Target, a restriction system Mrr-like N-terminal domain-containing protein from candidate division MSBL1 (possibly one domain of it): MHVASPNEYKEFRNTIKEVLSSAEEPMTWTEIKKKAKLKQKVPNNVWVRKMEKDIGLVRERSPKGTIWRLE

Starting antibody Fv: VH: QVQLPESGPRLVKPSETLSLTCSVSGESISTSGISWTWIRQHPGKGLEWIGNINYTGRTHYSPSLKTRLTISIDTSKNQFYLRLNSATAADTAVYYCAREDIQDSEDRDSYIWIDVWGQGTTVTVSS VL: DIVMTQSPLSLPVTPGEPASISCRSSQSVLSSDGNYNLDWYLQKPGQSPQLLIYLASNRYSGVPDRFSGSGSGTYFTLKISRVEAEDVGVYYCMQRWGGTTTFGQGTKVEIK

Predicted complex (target, then binder):
Amino acid sequence: MHVASPNEYKEFRNTIKEVLSSAEEPMTWTEIKKKAKLKQKVPNNVWVRKMEKDIGLVRERSPKGTIWRLE
Amino acid sequence: QVQLPESGPRLVKPSETLSLTCSVSGESISTSGISWTWIRQHPGKGLEWIGNINYTGRTHYSPSLKTRLTISIDTSKNQFYLRLNSATAADTAVYYCAREDIQDSEDRDSYIWIDVWGQGTTVTVSS
Amino acid sequence: DIVMTQSPLSLPVTPGEPASISCRSSQSVLSSDGNYNLDWYLQKPGQSPQLLIYLASNRYSGVPDRFSGSGSGTYFTLKISRVEAEDVGVYYCMQRWGGTTTFGQGTKVEIK
Repeated sequence: MHVASPNEYKEFRNTIKEVLSSAEEPMTWTEIKKKAKLKQKVPNNVWVRKMEKDIGLVRERSPKGTIWRLE
Repeated sequence: QVQLPESGPRLVKPSETLSLTCSVSGESISTSGISWTWIRQHPGKGLEWIGNINYTGRTHYSPSLKTRLTISIDTSKNQFYLRLNSATAADTAVYYCAREDIQDSEDRDSYIWIDVWGQGTTVTVSS
Repeated sequence: DIVMTQSPLSLPVTPGEPASISCRSSQSVLSSDGNYNLDWYLQKPGQSPQLLIYLASNRYSGVPDRFSGSGSGTYFTLKISRVEAEDVGVYYCMQRWGGTTTFGQGTKVEIK
């Protein structure tokens, strides 16, 4: 398993924050991957939990599935 | 092994508040990605989702119950609670607490399922 | 809310024979990733419900392969290829698409 460096987390976090901040609507993970052209297929759970604290990330149910948004 | 025992009064008088406690064991109630959930089953009928809460206090309620419903959480006791005001005979049911978990997958969006259920407790609303 | 309608509501079976249960949703439960947000639960007598099938066709961990799910659009099917005595109970379909969760009425499977 690759051990992520602090710079990799920061880059991922900033990308997610930018995409979600500019979005008109909350987005699914598939929509985020497509818009940001992310290579990662599955969200890194360690990074997701850290982003909940760092940028106010929330994941919740919606009519289009599990969506990501910023509080 | 995660367990979700329900507790509270088994008999509630009409117009009073139905109150239940779910005691979470084998896991911290503060686990990210988990919503702690109440579901009920009326006599001889199917399951009805009531609502949920996560460790930050964020809730989602069934629209049919929302005006009477409060779900709350106490992370220090590892417990979450159901309060349903103005009880009527229609609230007679087996009440389950449950765990809604977000599952990440390689090729699809994250999705939510209910993977752990309590044993259920019967609450009767009657004079 | 999305109404989930199951058929049949009662299904007596002979052990060793197949069983089939249908579930119809009042509107689509298809998410943007192409998956149907439709799960199947079994509640055995005297027990809490347990997850069998998620996202229409995926077996949950530990579920025997005699259980299979299929469907698309608004029509979904759970099949048991060879019913065993331990399979008795009430089967529920459940949608978790949208803001709330709703269950079908349940199908009671019992041995003849």

The site combines charged side chains with exposed backbone. Heavy CDR-H3 forms salt bridges to target R59 and R61, heavy R58 pairs with target E60, and light CDR-L3 rests on the target's P63 loop. Binder residues are marked heavy or light and numbered sequentially along each chain; all others are the target's. Every structure and outcome here is computed, not measured.

## Trial 1: Two light loops

What do light S32→G and light W97→Y do?

Prediction: They are tolerated, with no clear change, so the working design stays. Light G32 gains a backbone hydrogen bond with P63. Light Y97 still packs against that proline but loses tryptophan's hydrogen bond to it, so gain and loss may cancel.

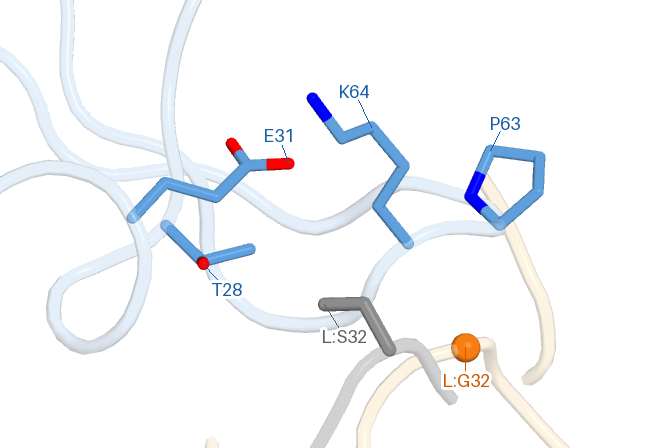
Light S32→G near target T28, P63 and K64, with the old side chain gray, the new one orange and the target blue. Dashes in these pictures mark polar contacts in a single prediction; a bond that most other predictions lack is treated as absent in the text.

## Trial 2: Two serines

What about heavy S32→G with light S32→G?

Prediction: Binding is about the same, and neither edit is kept. The pose shifts. Heavy position 32 trades its hydrogen bond to E52 for a backbone one to R49, while heavy G33 picks up E52. Light G32 again bonds with P63, but light T101 loses its bond to R61.

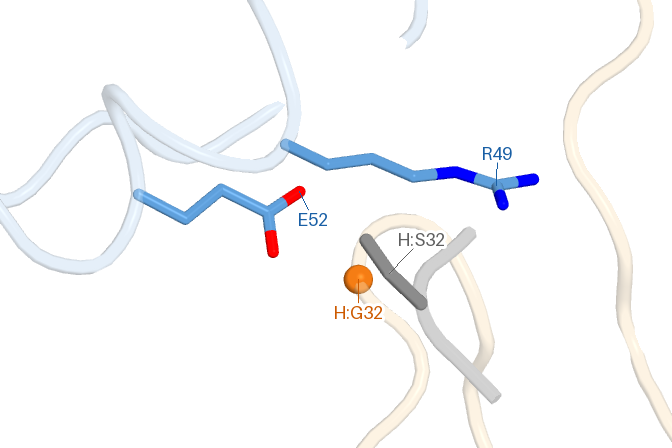
Heavy S32→G beside target R49 and E52.

## Trial 3: CDR-H1 and the light chain

How do heavy G33→S, light S31→A and light W97→Y fare?

Prediction: This variant binds more tightly and becomes the working design. In a shifted pose, heavy S33 hydrogen-bonds to E52 and the R59 backbone, where glycine had no steady contact. Heavy S32 moves from bonding E52 to bonding the L57 backbone. Light A31 only grazes the target, and light Y97 stays on P63. The new hydroxyl plausibly helps, though it is not tested alone.

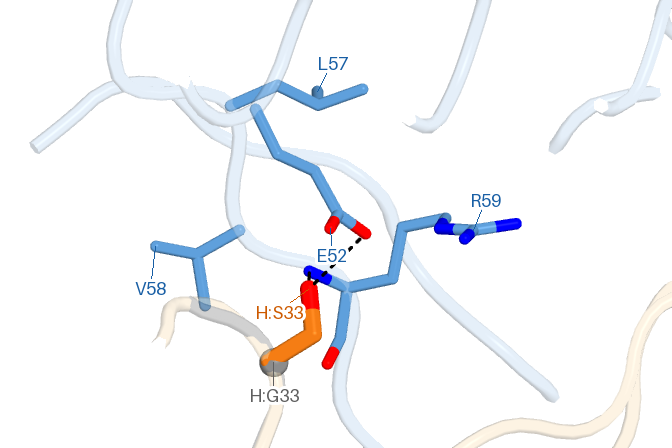
Heavy G33→S near target E52, L57 and R59, with the old binder laid onto the new pose.

## Trial 4: Both third loops

What follows from heavy D104→F, heavy S105→A and light Y97→R?

Prediction: They greatly destabilize the complex, leaving no reliable pose, and are dropped. Heavy D104 had salt bridges to R49 and R59, which phenylalanine cannot form. Light R97 removes the ring from P63 and adds positive charge near a basic surface. Either could matter more than heavy S105, which hardly met the target.

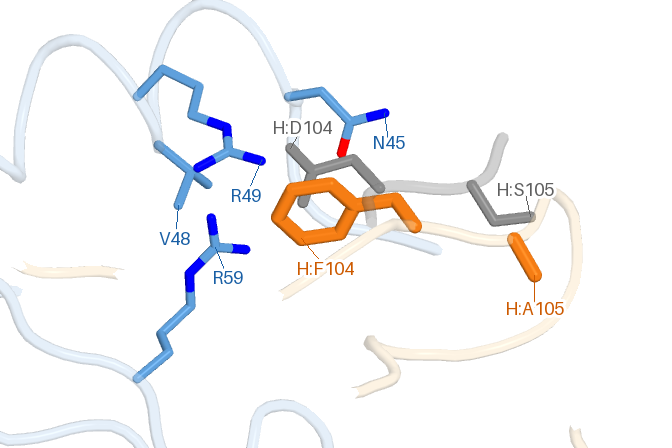
Heavy D104→F and S105→A near target N45, R49 and R59, laid onto the earlier pose.

## Trial 5: An arginine and a serine

Where do heavy R58→Q and light S32→A lead?

Prediction: Binding is far weaker, the pose is uncertain, and the working design stands. Heavy R58 paired with E60 but also sat near the like charge of R69; glutamine removes both effects. Light S32 bonded with the P63 backbone and packed against K64. These contacts do not reveal which edit is responsible.

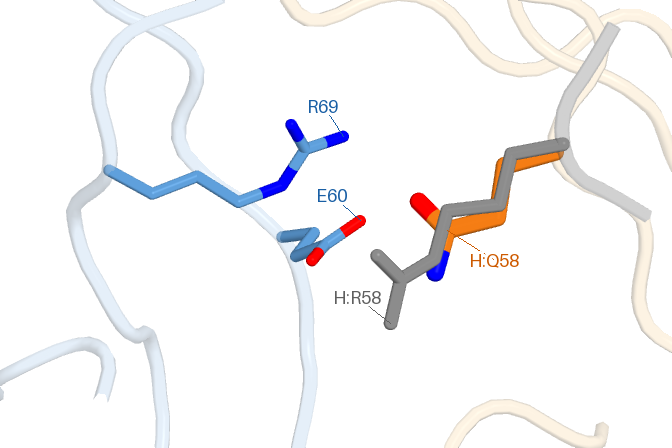
Heavy R58→Q near target E60 and R69, laid onto the earlier pose.

## Trial 6: Nonpolar side chains

What happens with heavy S32→P, heavy I112→L, light G98→L and light T100→I?

Prediction: The set is damaging and is discarded, with no dependable pose. Heavy S32 had bonded to the L57 backbone, heavy I112 lay against E60 and R61, and light T100's backbone bonded to R61. Proline may distort CDR-H1, or extra bulk at light 98 and 100 may crowd R61.

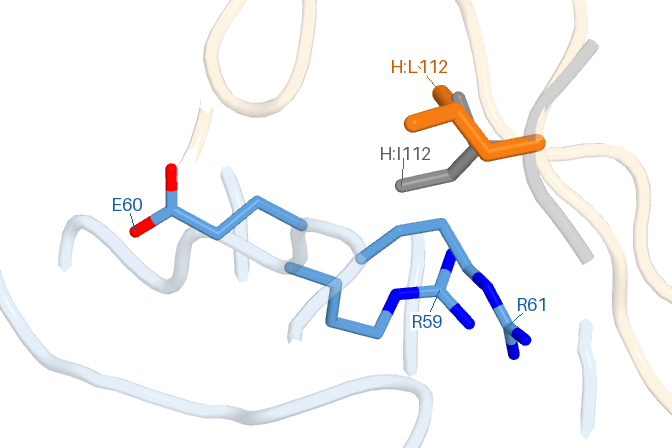
Heavy I112→L beside target R59, E60 and R61.

## Trial 7: Around R59

How does the complex respond to heavy S33→Y and heavy D104→L?

Prediction: It is strongly destabilized and has no trustworthy pose, so both edits are dropped. Tyrosine may not fit where heavy S33 reached E52 and the R59 backbone. Leucine, like phenylalanine earlier, cannot pair with R49 or R59. That suggests heavy 104 needs its acid, although both replacements came with other edits.

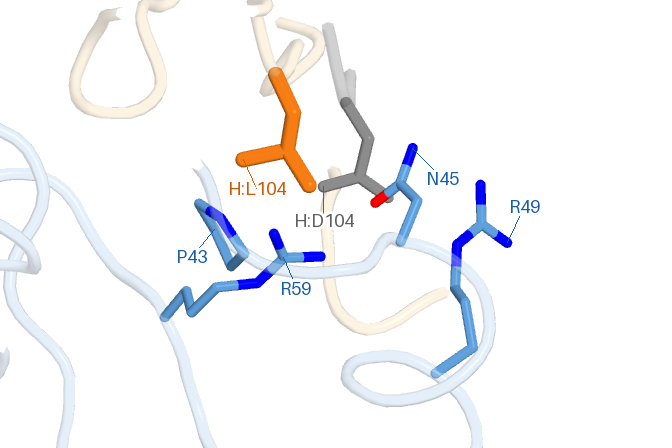
Heavy D104→L among target P43, N45, R49 and R59.

## Trial 8: Small substitutions

What comes of heavy E106→D, light S32→G and light G99→S?

Prediction: Together they are advantageous and join the working design. Light G32 keeps the backbone bond with P63 and gives up packing against K64. Heavy 106 still only brushes V42 and N45, as light 99 does R61. The contacts do not explain the gain.

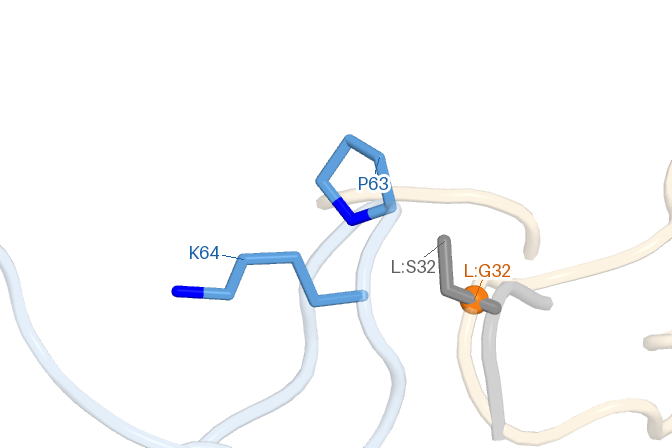
Light S32→G beside target P63 and K64.

## Trial 9: CDR-H2 and CDR-H3

What is the effect of heavy R58→P, D107→K, S110→G and I112→V?

Prediction: They stabilize the complex and are carried forward. Heavy P58 gives up the E60 salt bridge, which is evidently dispensable here, and removes a positive charge near R69. Heavy T56 now bonds to R69 and heavy Y55 to E71, while heavy D101 replaces heavy D104 as R49's partner. Heavy G110 retains the backbone bond to T66, heavy V112 stays on R61, and heavy K107 remains peripheral. Relieved repulsion may contribute, but glutamine at heavy 58 would also relieve it, so that cannot be the whole story.

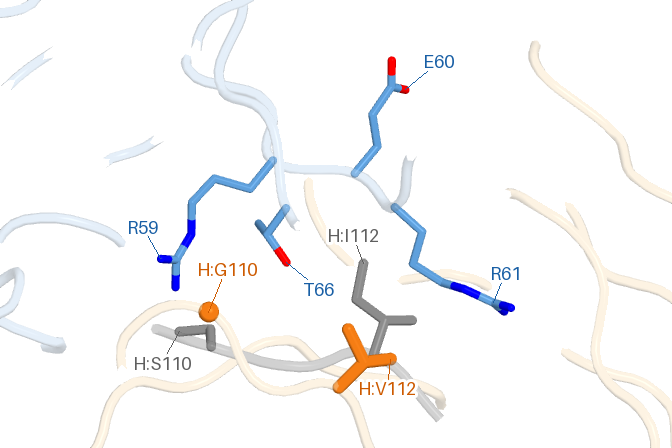
Heavy I112→V and S110→G near target R59, E60, R61 and T66.

## Trial 10: Within CDR-H3

How do heavy R108→L and heavy G110→S perform?

Prediction: The variant binds more weakly and is set aside. Heavy 108 scarcely reaches V42 either way, and heavy 110 bonds to T66 through its side chain instead of its backbone. Heavy D104 loses a backbone bond to N45, heavy D109 its packing on P43, and heavy S33 its packing on R59. The loop may sit less well overall.

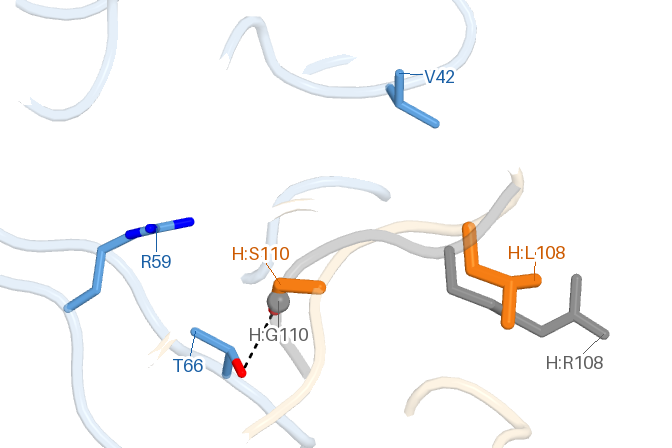
Heavy G110→S and R108→L with target V42, R59 and T66.

## Trial 11: Within CDR-L3

What do light Y97→W, T100→K and T101→L bring?

Prediction: They are severely damaging, no pose can be trusted, and none is kept. Tryptophan already packed against P63 in the starting design, so suspicion falls on replacing the threonines, which both bonded to R61. Lysine could repel that arginine, and leucine has no hydroxyl to offer it.

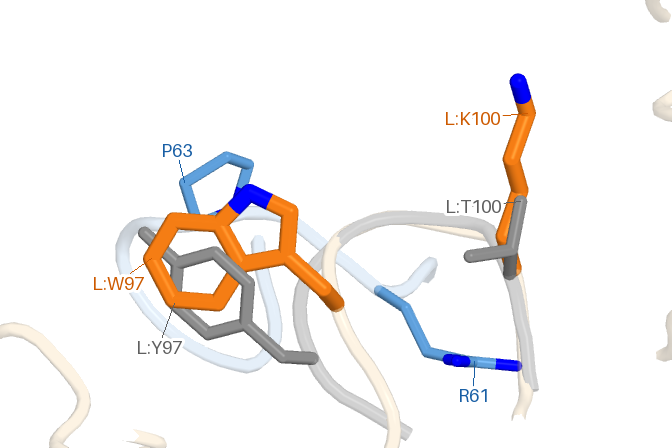
Light Y97→W and T100→K near target R61 and P63, laid onto the earlier pose.

## Trial 12: CDR-H1 and CDR-H3

What if heavy S32→G accompanies heavy R108→L?

Prediction: Binding is tighter, and the working design takes both. Heavy G32 exchanges serine's bond to L57 for a backbone-to-backbone bond with R59, and heavy S33 adds a backbone bond to E52. Heavy L108 stays at the fringe. Glycine's flexibility may let CDR-H1 settle against the target strand, though this edit brought no gain in trial 2's setting.

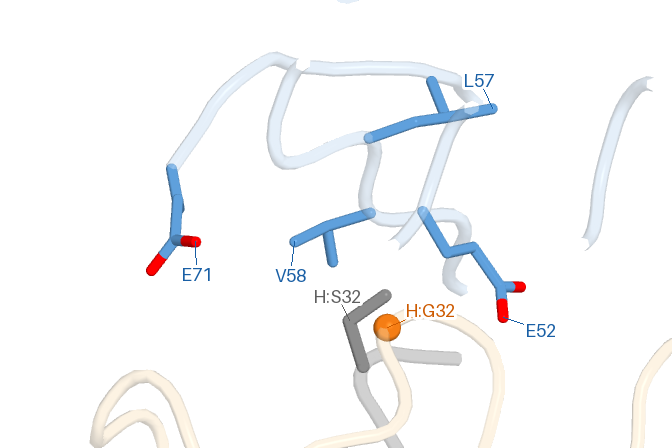
Heavy S32→G near target E52, L57 and V58.

## Trial 13: Along the target strands

What results from heavy I102→F, heavy G110→N, light R96→T and light Y97→N?

Prediction: The variant binds far more weakly, lacks a credible pose and is dropped. Heavy I102 fitted against R59, E60 and T66, where a ring may be too large. Heavy G110 and light R96 made backbone bonds to T66 and R61, which new side chains could disturb, and light N97 offers P63 no ring. The causes cannot be separated.

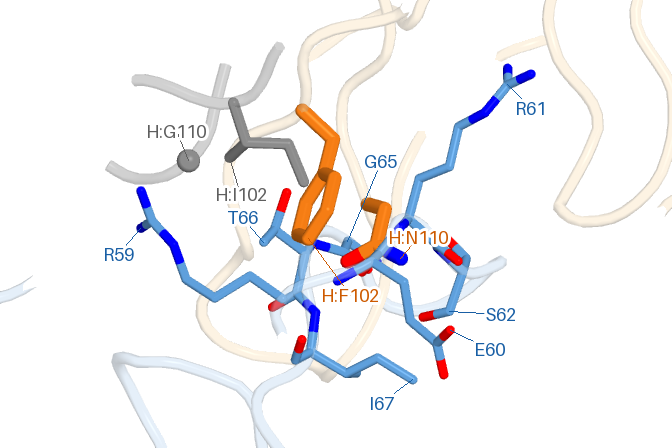
Heavy I102→F and G110→N near target R59, E60, R61 and T66, laid onto the earlier pose.

## Trial 14: An aspartate and a glycine

How do heavy D101→M and heavy G110→S work out?

Prediction: The pair stabilizes the complex and is adopted. Heavy M101 loses the R49 salt bridge and makes no steady contact, but heavy S30's backbone now bonds to R49. Heavy Y55 switches from E71 to E52 as heavy S33 lets go of E52. Heavy S110 keeps the backbone bond to T66 and adds packing. The same serine featured in trial 10's weaker variant, so its value probably depends on its surroundings.

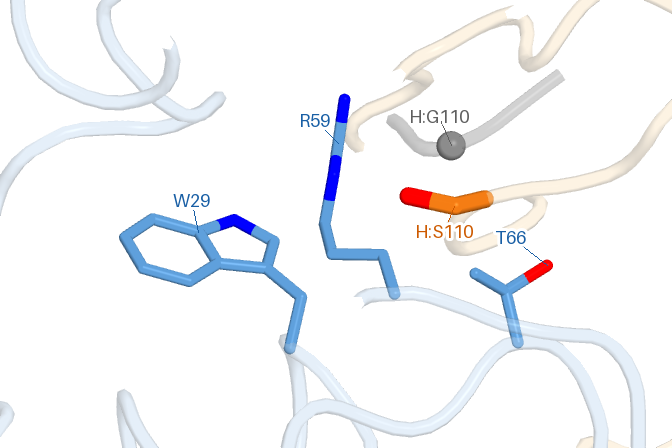
Heavy G110→S beside target W29, R59 and T66.

## Trial 15: Polar side chains

What do heavy Q103→K, V112→S and I114→T change?

Prediction: They destabilize the complex greatly, leave the pose unresolved and are not kept. Only heavy V112 had a steady contact, against R61, and serine offers less nonpolar surface there. The other edits could alter the loop's shape or bring unwelcome positive charge.

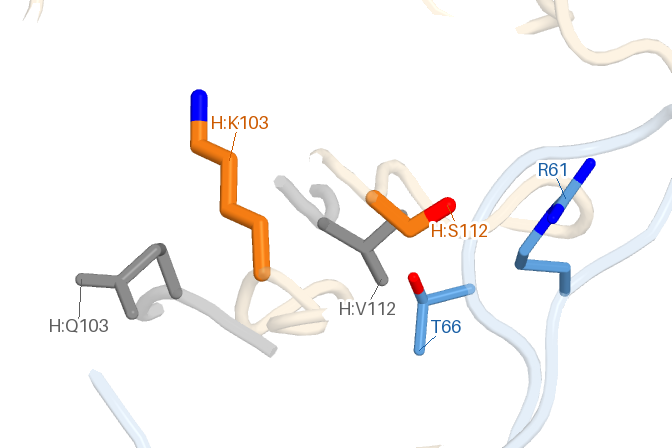
Heavy V112→S and Q103→K near target R61 and T66, laid onto the earlier pose.

## What the target wants

The best design comes from trial 14 and is predicted to bind far more tightly than the start: VH: QVQLPESGPRLVKPSETLSLTCSVSGESISTGSISWTWIRQHPGKGLEWIGNINYTGPTHYSPSLKTRLTISIDTSKNQFYLRLNSATAADTAVYYCAREMIQDSDKLDSYVWIDVWGQGTTVTVSS VL: DIVMTQSPLSLPVTPGEPASISCRSSQSVLAGDGNYNLDWYLQKPGQSPQLLIYLASNRYSGVPDRFSGSGSGTYFTLKISRVEAEDVGVYYCMQRYGSTTTFGQGTKVEIK

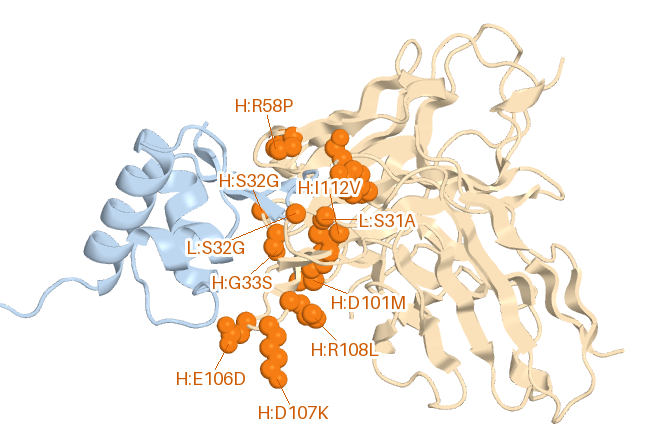
The whole final complex, with the target pale blue, the binder pale orange and side chains that differ from the start as orange spheres.

The predictions favor acids in CDR-H3 facing the target's basic residues: heavy E100 with R61, heavy D104 with R59 and heavy D106 with K33. Heavy D109 hydrogen-bonds to T30. Modest branched side chains suit heavy 102 and 112, against R59 and R61, and a small residue at heavy 110 bonds to T66.

On the light chain, they favor an aromatic at 97 against P63, glycine at 32 beside that loop, and a CDR-L3 that surrounds R61 with backbone bonds and light T101's hydroxyl. Small residues suit heavy 32 and 33, while heavy Y55 and H60 supply hydrogen bonds to E52 and E60. The salt bridges from heavy 58 and 101 appear expendable.

The predictions disfavor nonpolar replacements for heavy D104, loss of the ring at light 97, bulk at heavy 33 or 102, and bulky or positive additions near R61. These edits all came in combinations, so each warning is an inference.